Nanobody variants against a polymerase nucleotidyl transferase domain protein

The target is a polymerase nucleotidyl transferase domain-containing protein from Pseudomonadota.

Target sequence: MSSDSDRPALHLPARYLAIVKDILRRYLPHAEVWAYGSRVNGDHYDASDLDLVVRQPDDLTRRQPDLDEIAAAFSDSDLPILVQIVDWARIPDAFREEIEAGYMVLQRVDSSTLSPPASSTPTSAPCRSSGR

Starting nanobody, numbered sequentially like the target rather than by an antibody scheme: QWQLVESGGGLVQAGGSLRLSCTASGFSVRSYIMGWYRQTAGNEREWVAAIIGRDFPYYADSVKGRFTISRDNAKNTVYLQMNSLKPEDTAVYYCAANRVFIMGEISSSTYWGQGTPVTVSS

Computed backbone of the complex, before any changes:
């Protein structure tokens, strides 16, 4: 197996993952969300935090609004572990590099969300764009 | 009951140093994004430093290189070592606990300490 097949797995019980995905779908339906940290790198205990980063893949510099509501939703849930959330647009490059070294994609952007303004979205270097 | 208690503030001459401490009870500092904010009279609180991720320190540009944030999980305490202090650093310093890090903004879900005043005389 090559290094490409050694992607980390998320170490989180399925019932907790279901709660997390439900909250993310309700509050961040248009964002990409990555898990990183101890539950991805295998250096965790049962009470370890779940570390999440929120990303806007169509514009990685755009801030995610309403993160306070999402934090409140996790605190109010039946989830027995703590969840920390950072915004990709608002963290330093050195931390982005740390996250990129070990992460799992927890939620992808819905492709229907990317479709409606496609004709007006400029692409500067579409080497791998729809021309395939 | 959650509590954050700051200490170590005071009066210091420009160029001097202070070490602030923030001891938590009711929760573990390792489980939250711990940070320091400061507030001058008539202004909003501004972010100074935070520990994000496992132990990644991050600083506002105005204090980078002069301030050091650290955490002692065994003592459930966060520190802010402030060196090369300037009169502009005069403020009330607040310890904060968050589940969310938004650089340059204050989360409404932030849990605050009582504050410790720091005065840097010219």
């Amino acid at each position: 197996m090559s290094s490409d097949s050694d992607r980390p797995a998320l170490h989180l019980p399925a019932r907790y993952l279901a709660i997390v995905k439900d909250i993310l779908r309700r509050y961040l339906p248009h964002a990409e969300v990555w898990a990183y940290g101890s539950r991805v790198n295998g250096d965790h205990y049962d009470a370890s935090d779940l570390d999440l980063v929120v990303r806007q893949p169509d514009d990685l510099t755009r801030r995610q609004p309403d993160l306070d509501e999402i934090a409140a939703a996790f605190s109010d849930s039946d989830l027995p572990i703590l969840v920390q959330i950072v915004d990709w647009a608002r963290i330093p490059d050195a931390f982005r590099e740390e996250i990129e070294a070990g992460y799992m994609v927890l939620q992808r952007v819905d492709s229907s969300t990317l479709s409606p303004p496609a004709s007006s979205t400029p692409t500067s270097a579409p080497c791998r764009s729809s021309g395939r | 009951q959650w509590q954050l208690v700051e200490s170590g503030g005071g009066l210091v001459q420009a160029g001097g140093s202070l070490r602030l401490s923030c001891t938590a009870s009711g929760f573990s500092v390792r489980s939250y994004i711990m940070g320091w904010y400061r507030q001058t009279a008539g202004n909003e609180r501004e972010w100074v430093a935070a520990i994000i991720g496992r132990d990644f320190p991050y600083y506002a540009d105005s204090v980078k290189g002069r301030f050091t944030i650290s955490r002692d999980n065994a003592k459930n305490t966060v520190y802010l070592q402030m060196n090369s202090l300037k009169p502009e650093d005069t403020a009330v310093y607040y310890c904060a606990a968050n589940r969310v890090f938004i650089m340059g903004e204050i989360s409404s879900s932030t849990y605050w300490g009582q504050g410790t005043p720091v005065t840097v005389s010219s």

All structures and outcomes here are computed predictions, and none has been confirmed by experiment.

The first mutant combines V100Y and M103W in the binder's CDR3, and the pair is computed to be unfavorable. In the starting design, which serves as the template, V100 packs against target L67, A71 and I85, and M103 lies against target R90. The mutant has no reliable predicted pose, so its contacts cannot be read. Two large aromatic rings may crowd this surface, but their effects cannot be separated. The template is unchanged.

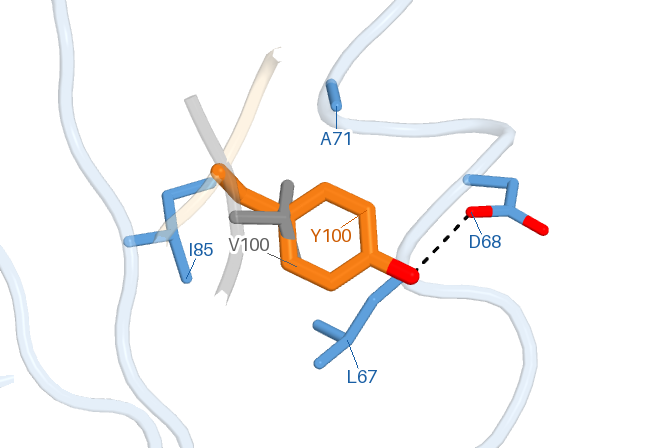
V100Y beside target L67, D68, A71 and I85, with the old side chain in gray, the new one in orange and the target's residues in blue. Each close-up shows one of several predicted models, with close polar atoms joined by dashes; the text goes by what most predictions agree on, which may be fewer bonds.

I33D, in CDR1, is strongly disfavored by the calculation. Binder I33 rests on Q84 in a target strand, and with aspartate in its place the model cannot dock the nanobody with confidence. A plausible reason is that a short, charged side chain gives up nonpolar packing and is costly to shield from water. Isoleucine stays.

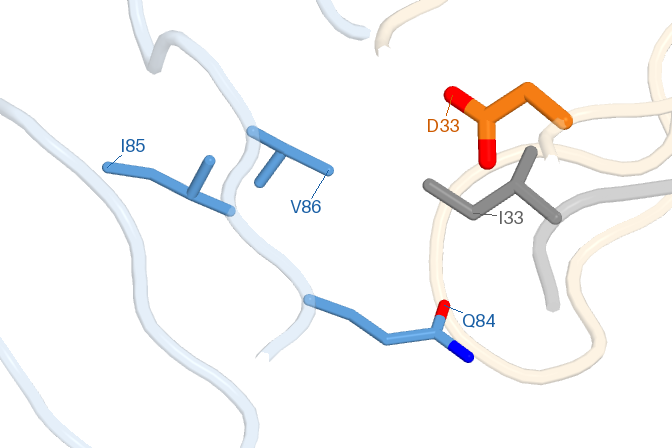
I33D with target Q84, I85 and V86.

The CDR3 substitution I102N leaves the predicted likelihood of binding about the same. The isoleucine packs against target L67, whereas the asparagine only grazes target L67, D87 and R90. Binder I33 also loses its packing on target Q84. Since these losses carry no clear cost, the nonpolar contact at position 102 appears dispensable. The substitution is not carried forward.

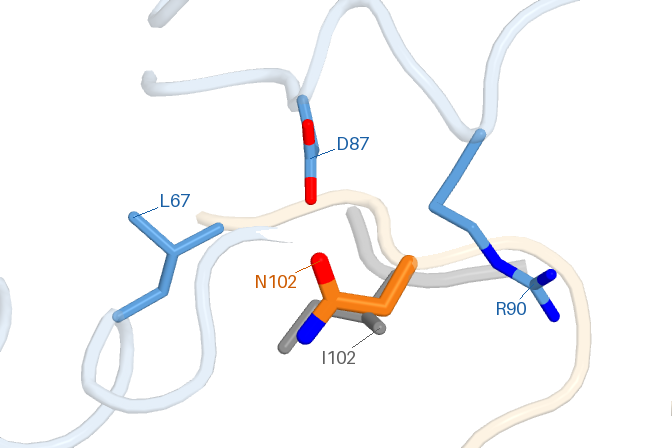
I102N with target L67, D87 and R90.

With I33N and V100T together, the nanobody is less likely to bind, by the model. The template uses I33 against target Q84 and V100 against target L67, A71 and I85, and the mutant's placement is too uncertain to show what replaces these contacts. Threonine keeps valine's branched shape but trades a methyl for a hydroxyl, while asparagine replaces hydrocarbon with an amide. Added polarity at either site could explain the result, and neither substitution is kept.

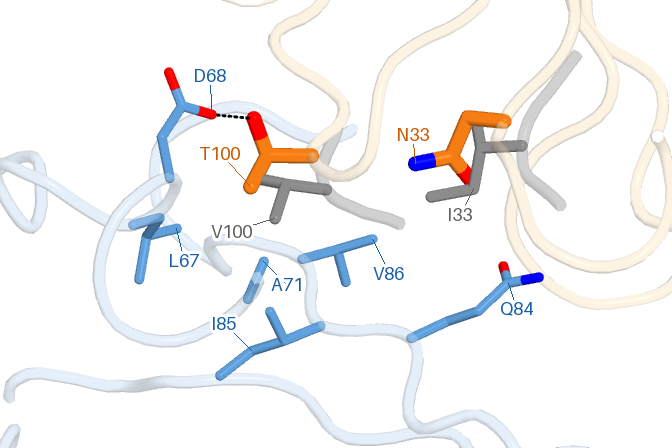
V100T and I33N with target L67, D68, A71, Q84, I85 and V86.

M103G, in CDR3, is strongly favored by the calculation. Methionine packs against target R90, while glycine makes only marginal contact with it, so added packing at this position does not explain the gain. Glycine has no side chain and can adopt backbone angles that are difficult for other residues, which may let the loop settle more comfortably beside the arginine. This mutant becomes the template.

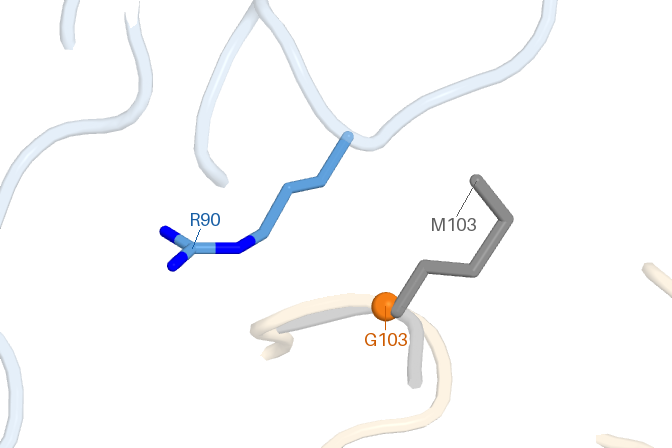
M103G with target R90.

S109L, farther along CDR3, is computed to be favorable. Serine hardly reaches target D68, but leucine lies against D68, A71 and A72 on a target helix. The small methyl groups of the alanines leave a shallow nonpolar surface that a leucine can cover, which may account for the gain in this particular template. L109 is carried forward with G103.

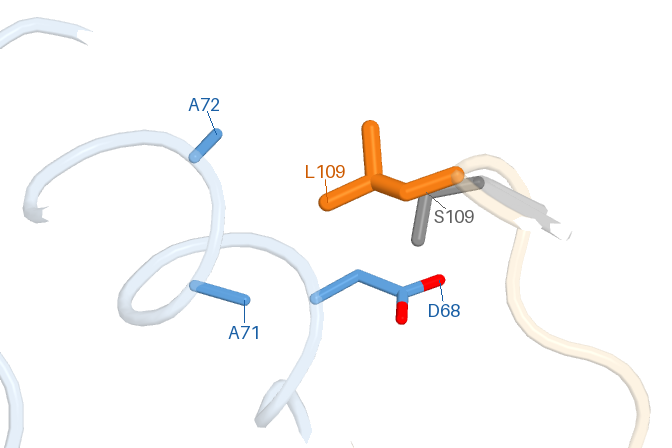
S109L with target D68, A71 and A72.

The next mutant pairs I52L in CDR2 with F101W in CDR3 and is more likely to bind, by the model. At binder position 52, isoleucine contacts target I91 and F95, and leucine retains only F95. Binder F101 packs against target V86 and I91 and forms a backbone hydrogen bond with target I85. Tryptophan keeps that bond and extends the backbone pairing to target D87. It also packs against target V86 and R90 and hydrogen-bonds to the backbone of that arginine, while binder V100 loses its contact with target I85.

Longer pairing along the target strand is a plausible source of the gain, and the indole ring offers a hydrogen-bond donor that phenylalanine lacks. The substitutions arrive together, however, so the credit belongs to the pair. Both enter the template.

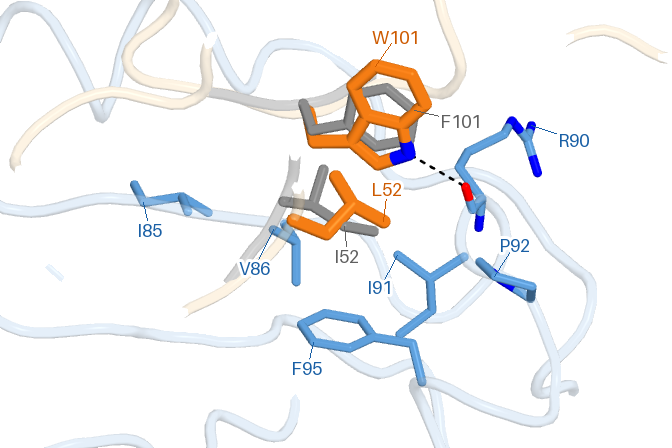
F101W and I52L with target I85, V86, R90, I91, P92 and F95.

R30V in CDR1 and G53I in CDR2 are together computed to be highly unfavorable. Binder R30 packs against target Y45 and hydrogen-bonds to it, whereas valine merely brushes target D49 and Q84. Binder G53 has little contact with target F95, and the isoleucine that replaces it reaches target Y36, D51 and Q84. Nearby, binder R54 switches its salt bridge from target D43 to E98, and binder F56 gains contact with that same glutamate. The cost may come from losing the arginine's interactions, from new bulk rearranging CDR2, or from both. The template keeps R30 and G53.

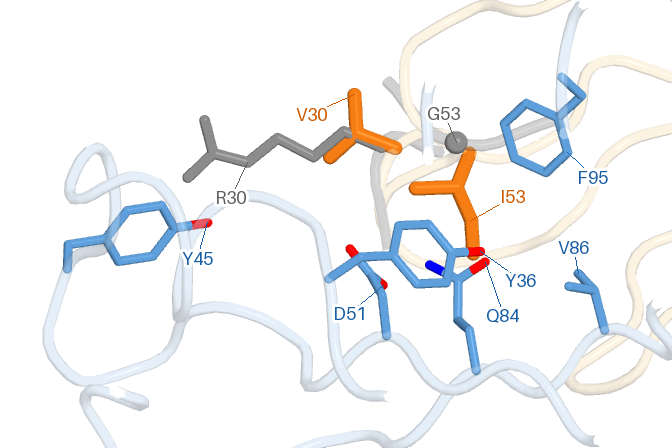
G53I and R30V with target Y36, Y45, D51, Q84, V86 and F95.

Y58D in CDR2, combined with R99L in CDR3, is favored by the calculation. Both positions keep their partners: residue 58 lies against target P92, and residue 99 packs against target L82 while pairing with the backbone of target I85. The contacts change elsewhere. Binder I102 gains packing on target R63 and D87, and binder E105 gains packing on target R63. Meanwhile binder R30 loses its hydrogen bond to target Y45, and binder W101 loses both its packing and its hydrogen bond with target R90.

These exchanges give no clear explanation. Leucine may suit the nonpolar target L82 better than arginine does, but neither substitution is tested alone. Both are carried forward.

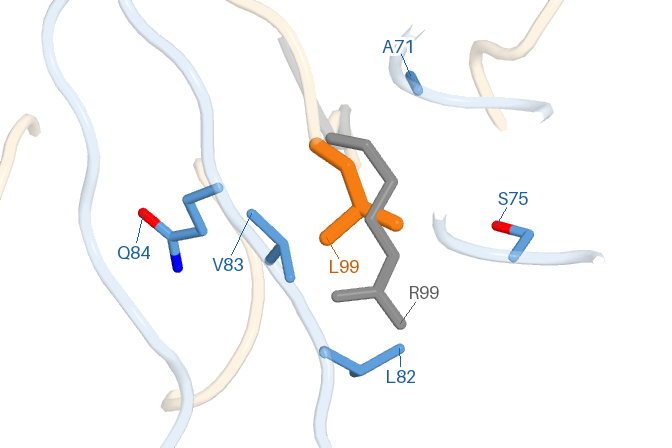
R99L with target A71, S75, L82, V83 and Q84.

Y32F, in CDR1, is computed to be neutral. Tyrosine and phenylalanine both rest against target L82, which suggests that the ring supplies the contact and the hydroxyl adds little. The template retains Y32.

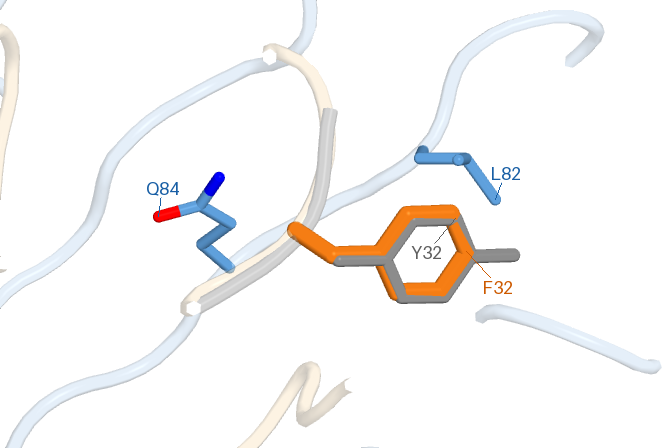
Y32F with target L82 and Q84.

The CDR2 substitution F56W makes the nanobody less likely to bind, by the model. Phenylalanine covers target P92, A94 and F95, where a loop runs into a helix. Tryptophan keeps the latter two but loses the proline, and a restored hydrogen bond from binder W101 to the backbone of target R90 does not make up the difference. Aromatic rings often stack well on proline, and the smaller ring seems to match this patch better. F56 stays.

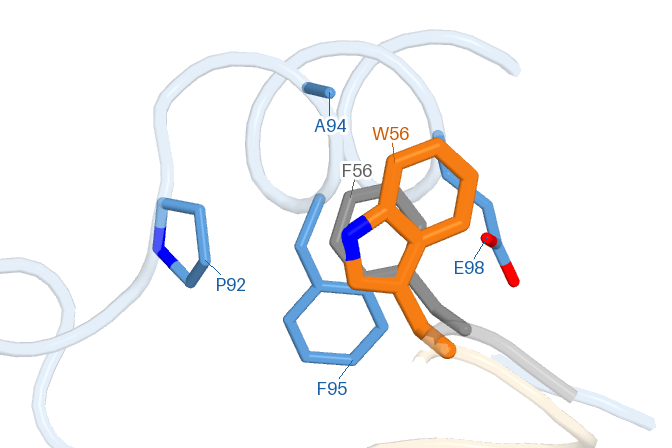
F56W with target P92, A94, F95 and E98.

L109Q is neither favored nor disfavored by the calculation. Leucine packs against target D68 and A71 in this template, while glutamine only skims those residues and target A72. Binder V100 picks up contact with target A71, which may offset the loss. The current interface therefore does not appear to depend on leucine at 109, although it remains in the template.

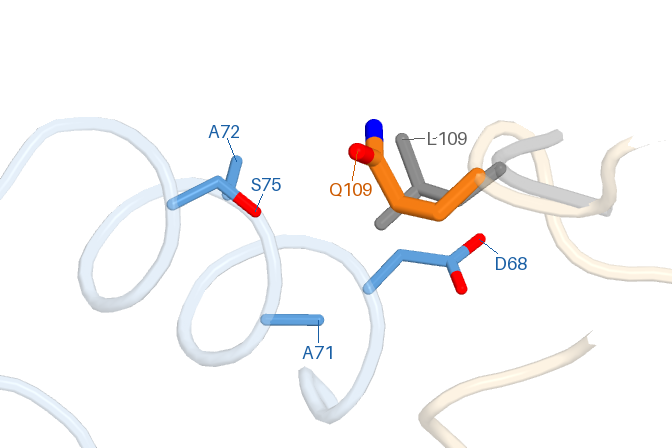
L109Q with target D68, A71, A72 and S75.

Combining L52I with I102N produces no clear change in the computed outcome. Isoleucine at 52 touches target I91 as well as F95. At 102, packing against target R63, L67, D87 and R90 gives way to faint contact with the last three, and binder W101 regains its hydrogen bond to the backbone of target R90. Because I102N was also neutral alone in the starting design, the simplest reading is that position 52 accepts either aliphatic isomer. The template is unchanged.

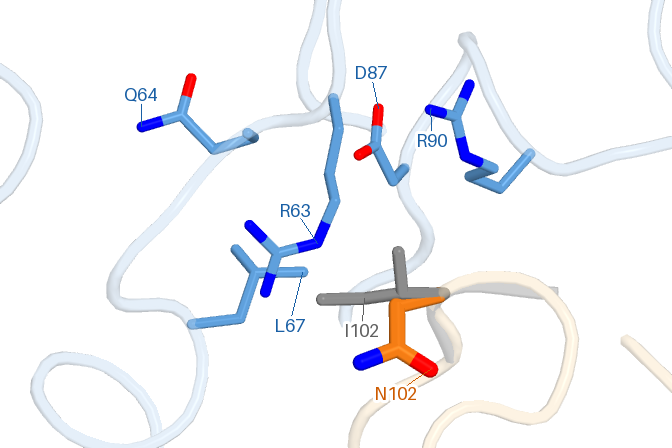
I102N with target R63, Q64, L67, D87 and R90.

The mutant carrying F56V and I102F is disfavored by the calculation. Valine at 56 keeps target A94 and F95 but misses P92. Phenylalanine at 102 retains only target L67 from the isoleucine's packing partners and adds a backbone hydrogen bond to target R90. Elsewhere, binder L52 reaches target P92, binder R54 makes a backbone hydrogen bond with target E98, and binder V100 contacts target A71. Packing is lost between binder E105 and target R63, and between binder L109 and target D68.

As with F56W, a poorer outcome accompanies the loss of contact between residue 56 and the target proline, though I102F may share the responsibility here. Neither substitution is kept.

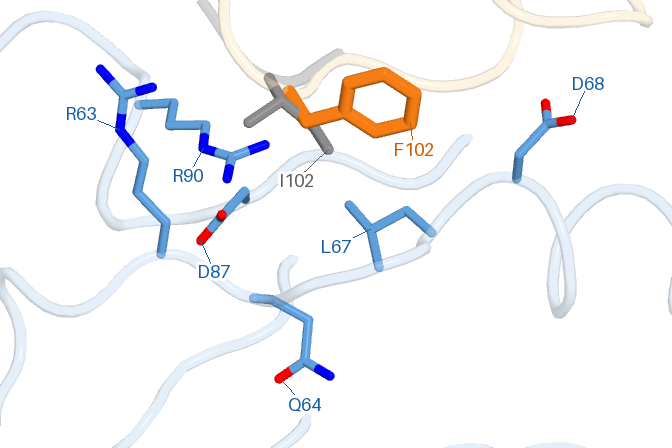
I102F with target R63, Q64, L67, D68, D87 and R90.

S31Y in CDR1 with G103D in CDR3 is computed to be unfavorable. Tyrosine preserves the backbone hydrogen bond from position 31 to target Q84 and adds packing on target S48. In this template, binder G103 forms a backbone-to-backbone hydrogen bond with target R90, and aspartate replaces that bond with packing. Binder V100 and I102 gain contacts with target I85 and Q64, respectively.

An aspartate beside an arginine might look attractive, yet no salt bridge appears. The result fits a preference for glycine at 103, although a cost from the tyrosine cannot be excluded. The template keeps S31 and G103.

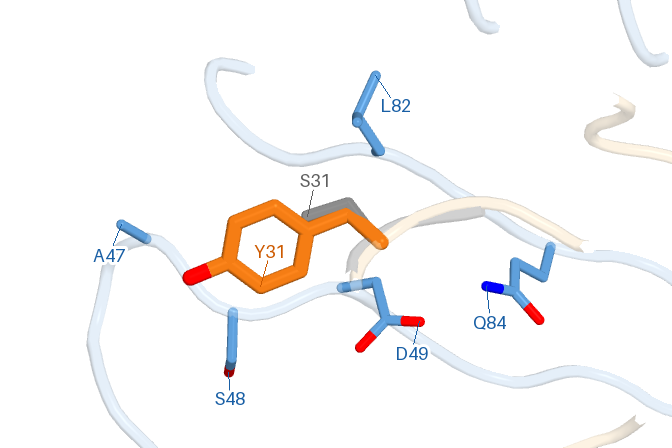
S31Y with target A47, S48, D49, L82 and Q84.

With I102N and L109S, the nanobody is about as likely to bind as the template, by the model. Asparagine at 102 keeps packing on target R90 but gives up target R63, L67 and D87. Serine at 109 scarcely meets target D68, where leucine covered both D68 and A71. Both positions appear tolerant in this setting, and the contacts do not explain why the earlier advantage of leucine over serine is not seen here. Neither substitution is adopted.

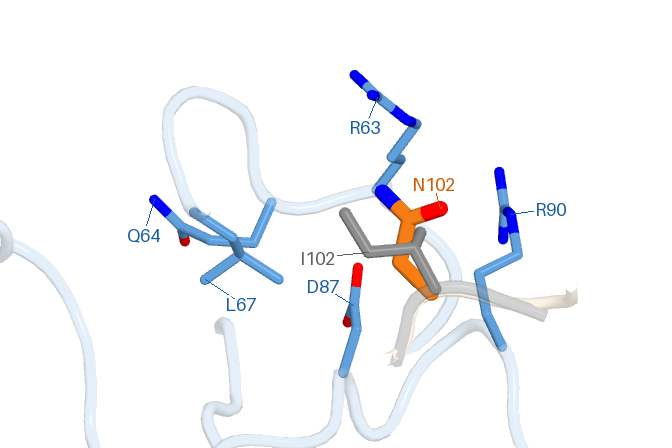
I102N among target R63, Q64, L67, D87 and R90.

I33D together with W101F is strongly disfavored by the calculation. In the template, binder I33 packs against target Q84, while binder W101 lies on target V86 and pairs with the backbone of target I85 and D87. The model finds no dependable arrangement for the mutant. I33D alone had a similarly large effect in the starting design and may be enough to explain this one, leaving the contribution of W101F unknown. The template stands.

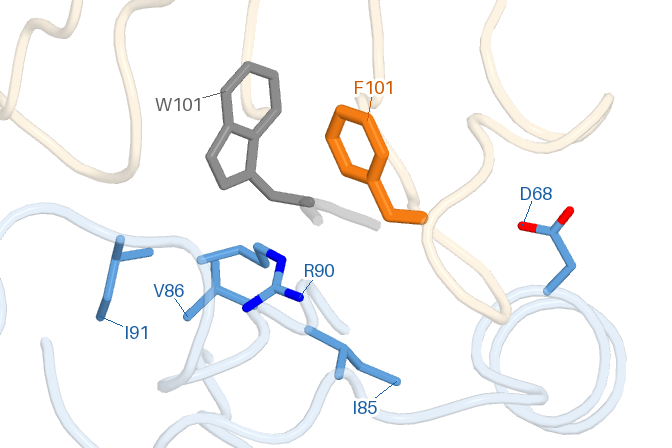
W101F, with the variant laid onto the template's pose, beside target D68, I85, V86, R90 and I91.

The best design of the series carries I52L, Y58D, R99L, F101W, M103G and S109L. Its interface is predicted with confidence, and by the model it is far more likely to bind than the starting nanobody.

Final sequence: QWQLVESGGGLVQAGGSLRLSCTASGFSVRSYIMGWYRQTAGNEREWVAAILGRDFPDYADSVKGRFTISRDNAKNTVYLQMNSLKPEDTAVYYCAANLVWIGGEISSLTYWGQGTPVTVSS

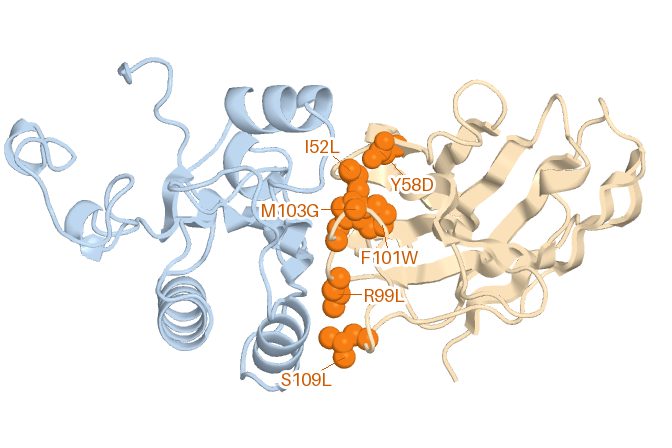
The whole final complex, with the target in pale blue, the binder in pale orange and the side chains that differ from the start as orange spheres.

Against this target, the predictions favor a CDR3 that pairs backbone to backbone with target I85, D87 and R90, through binder L99, W101 and G103. The clearest single gain comes from glycine at 103, where having no side chain appears to suit the loop. Nonpolar side chains accompany the pairing, with binder L99 on target L82, V100 on target L67 and W101 on target V86, although L99 and W101 are each favored only as part of a pair. Around this core, binder E105 forms a salt bridge with target R63, binder S107 and S108 hydrogen-bond to target D68, and binder R54 forms a salt bridge with target D43. These polar positions are not tested by substitution.

Outside CDR3, the predictions favor isoleucine at binder position 33 against target Q84, phenylalanine at 56 across target P92, A94 and F95, and leucine or isoleucine at 52 beside target F95. Binder position 32 accepts tyrosine or phenylalanine, and 102 tolerates asparagine. Leucine at 109 helps in one template but is replaceable in the final one.

The changes the predictions most clearly advise against are aspartate at binder position 33, methionine in place of glycine at 103, and tryptophan at 56. The disfavored double mutants add less specific cautions: polar replacements at 33 and 100, large rings at 100 and 103, valine at 56 with phenylalanine at 102, tyrosine at 31 with aspartate at 103, and especially bulk at 53 combined with the loss of binder R30.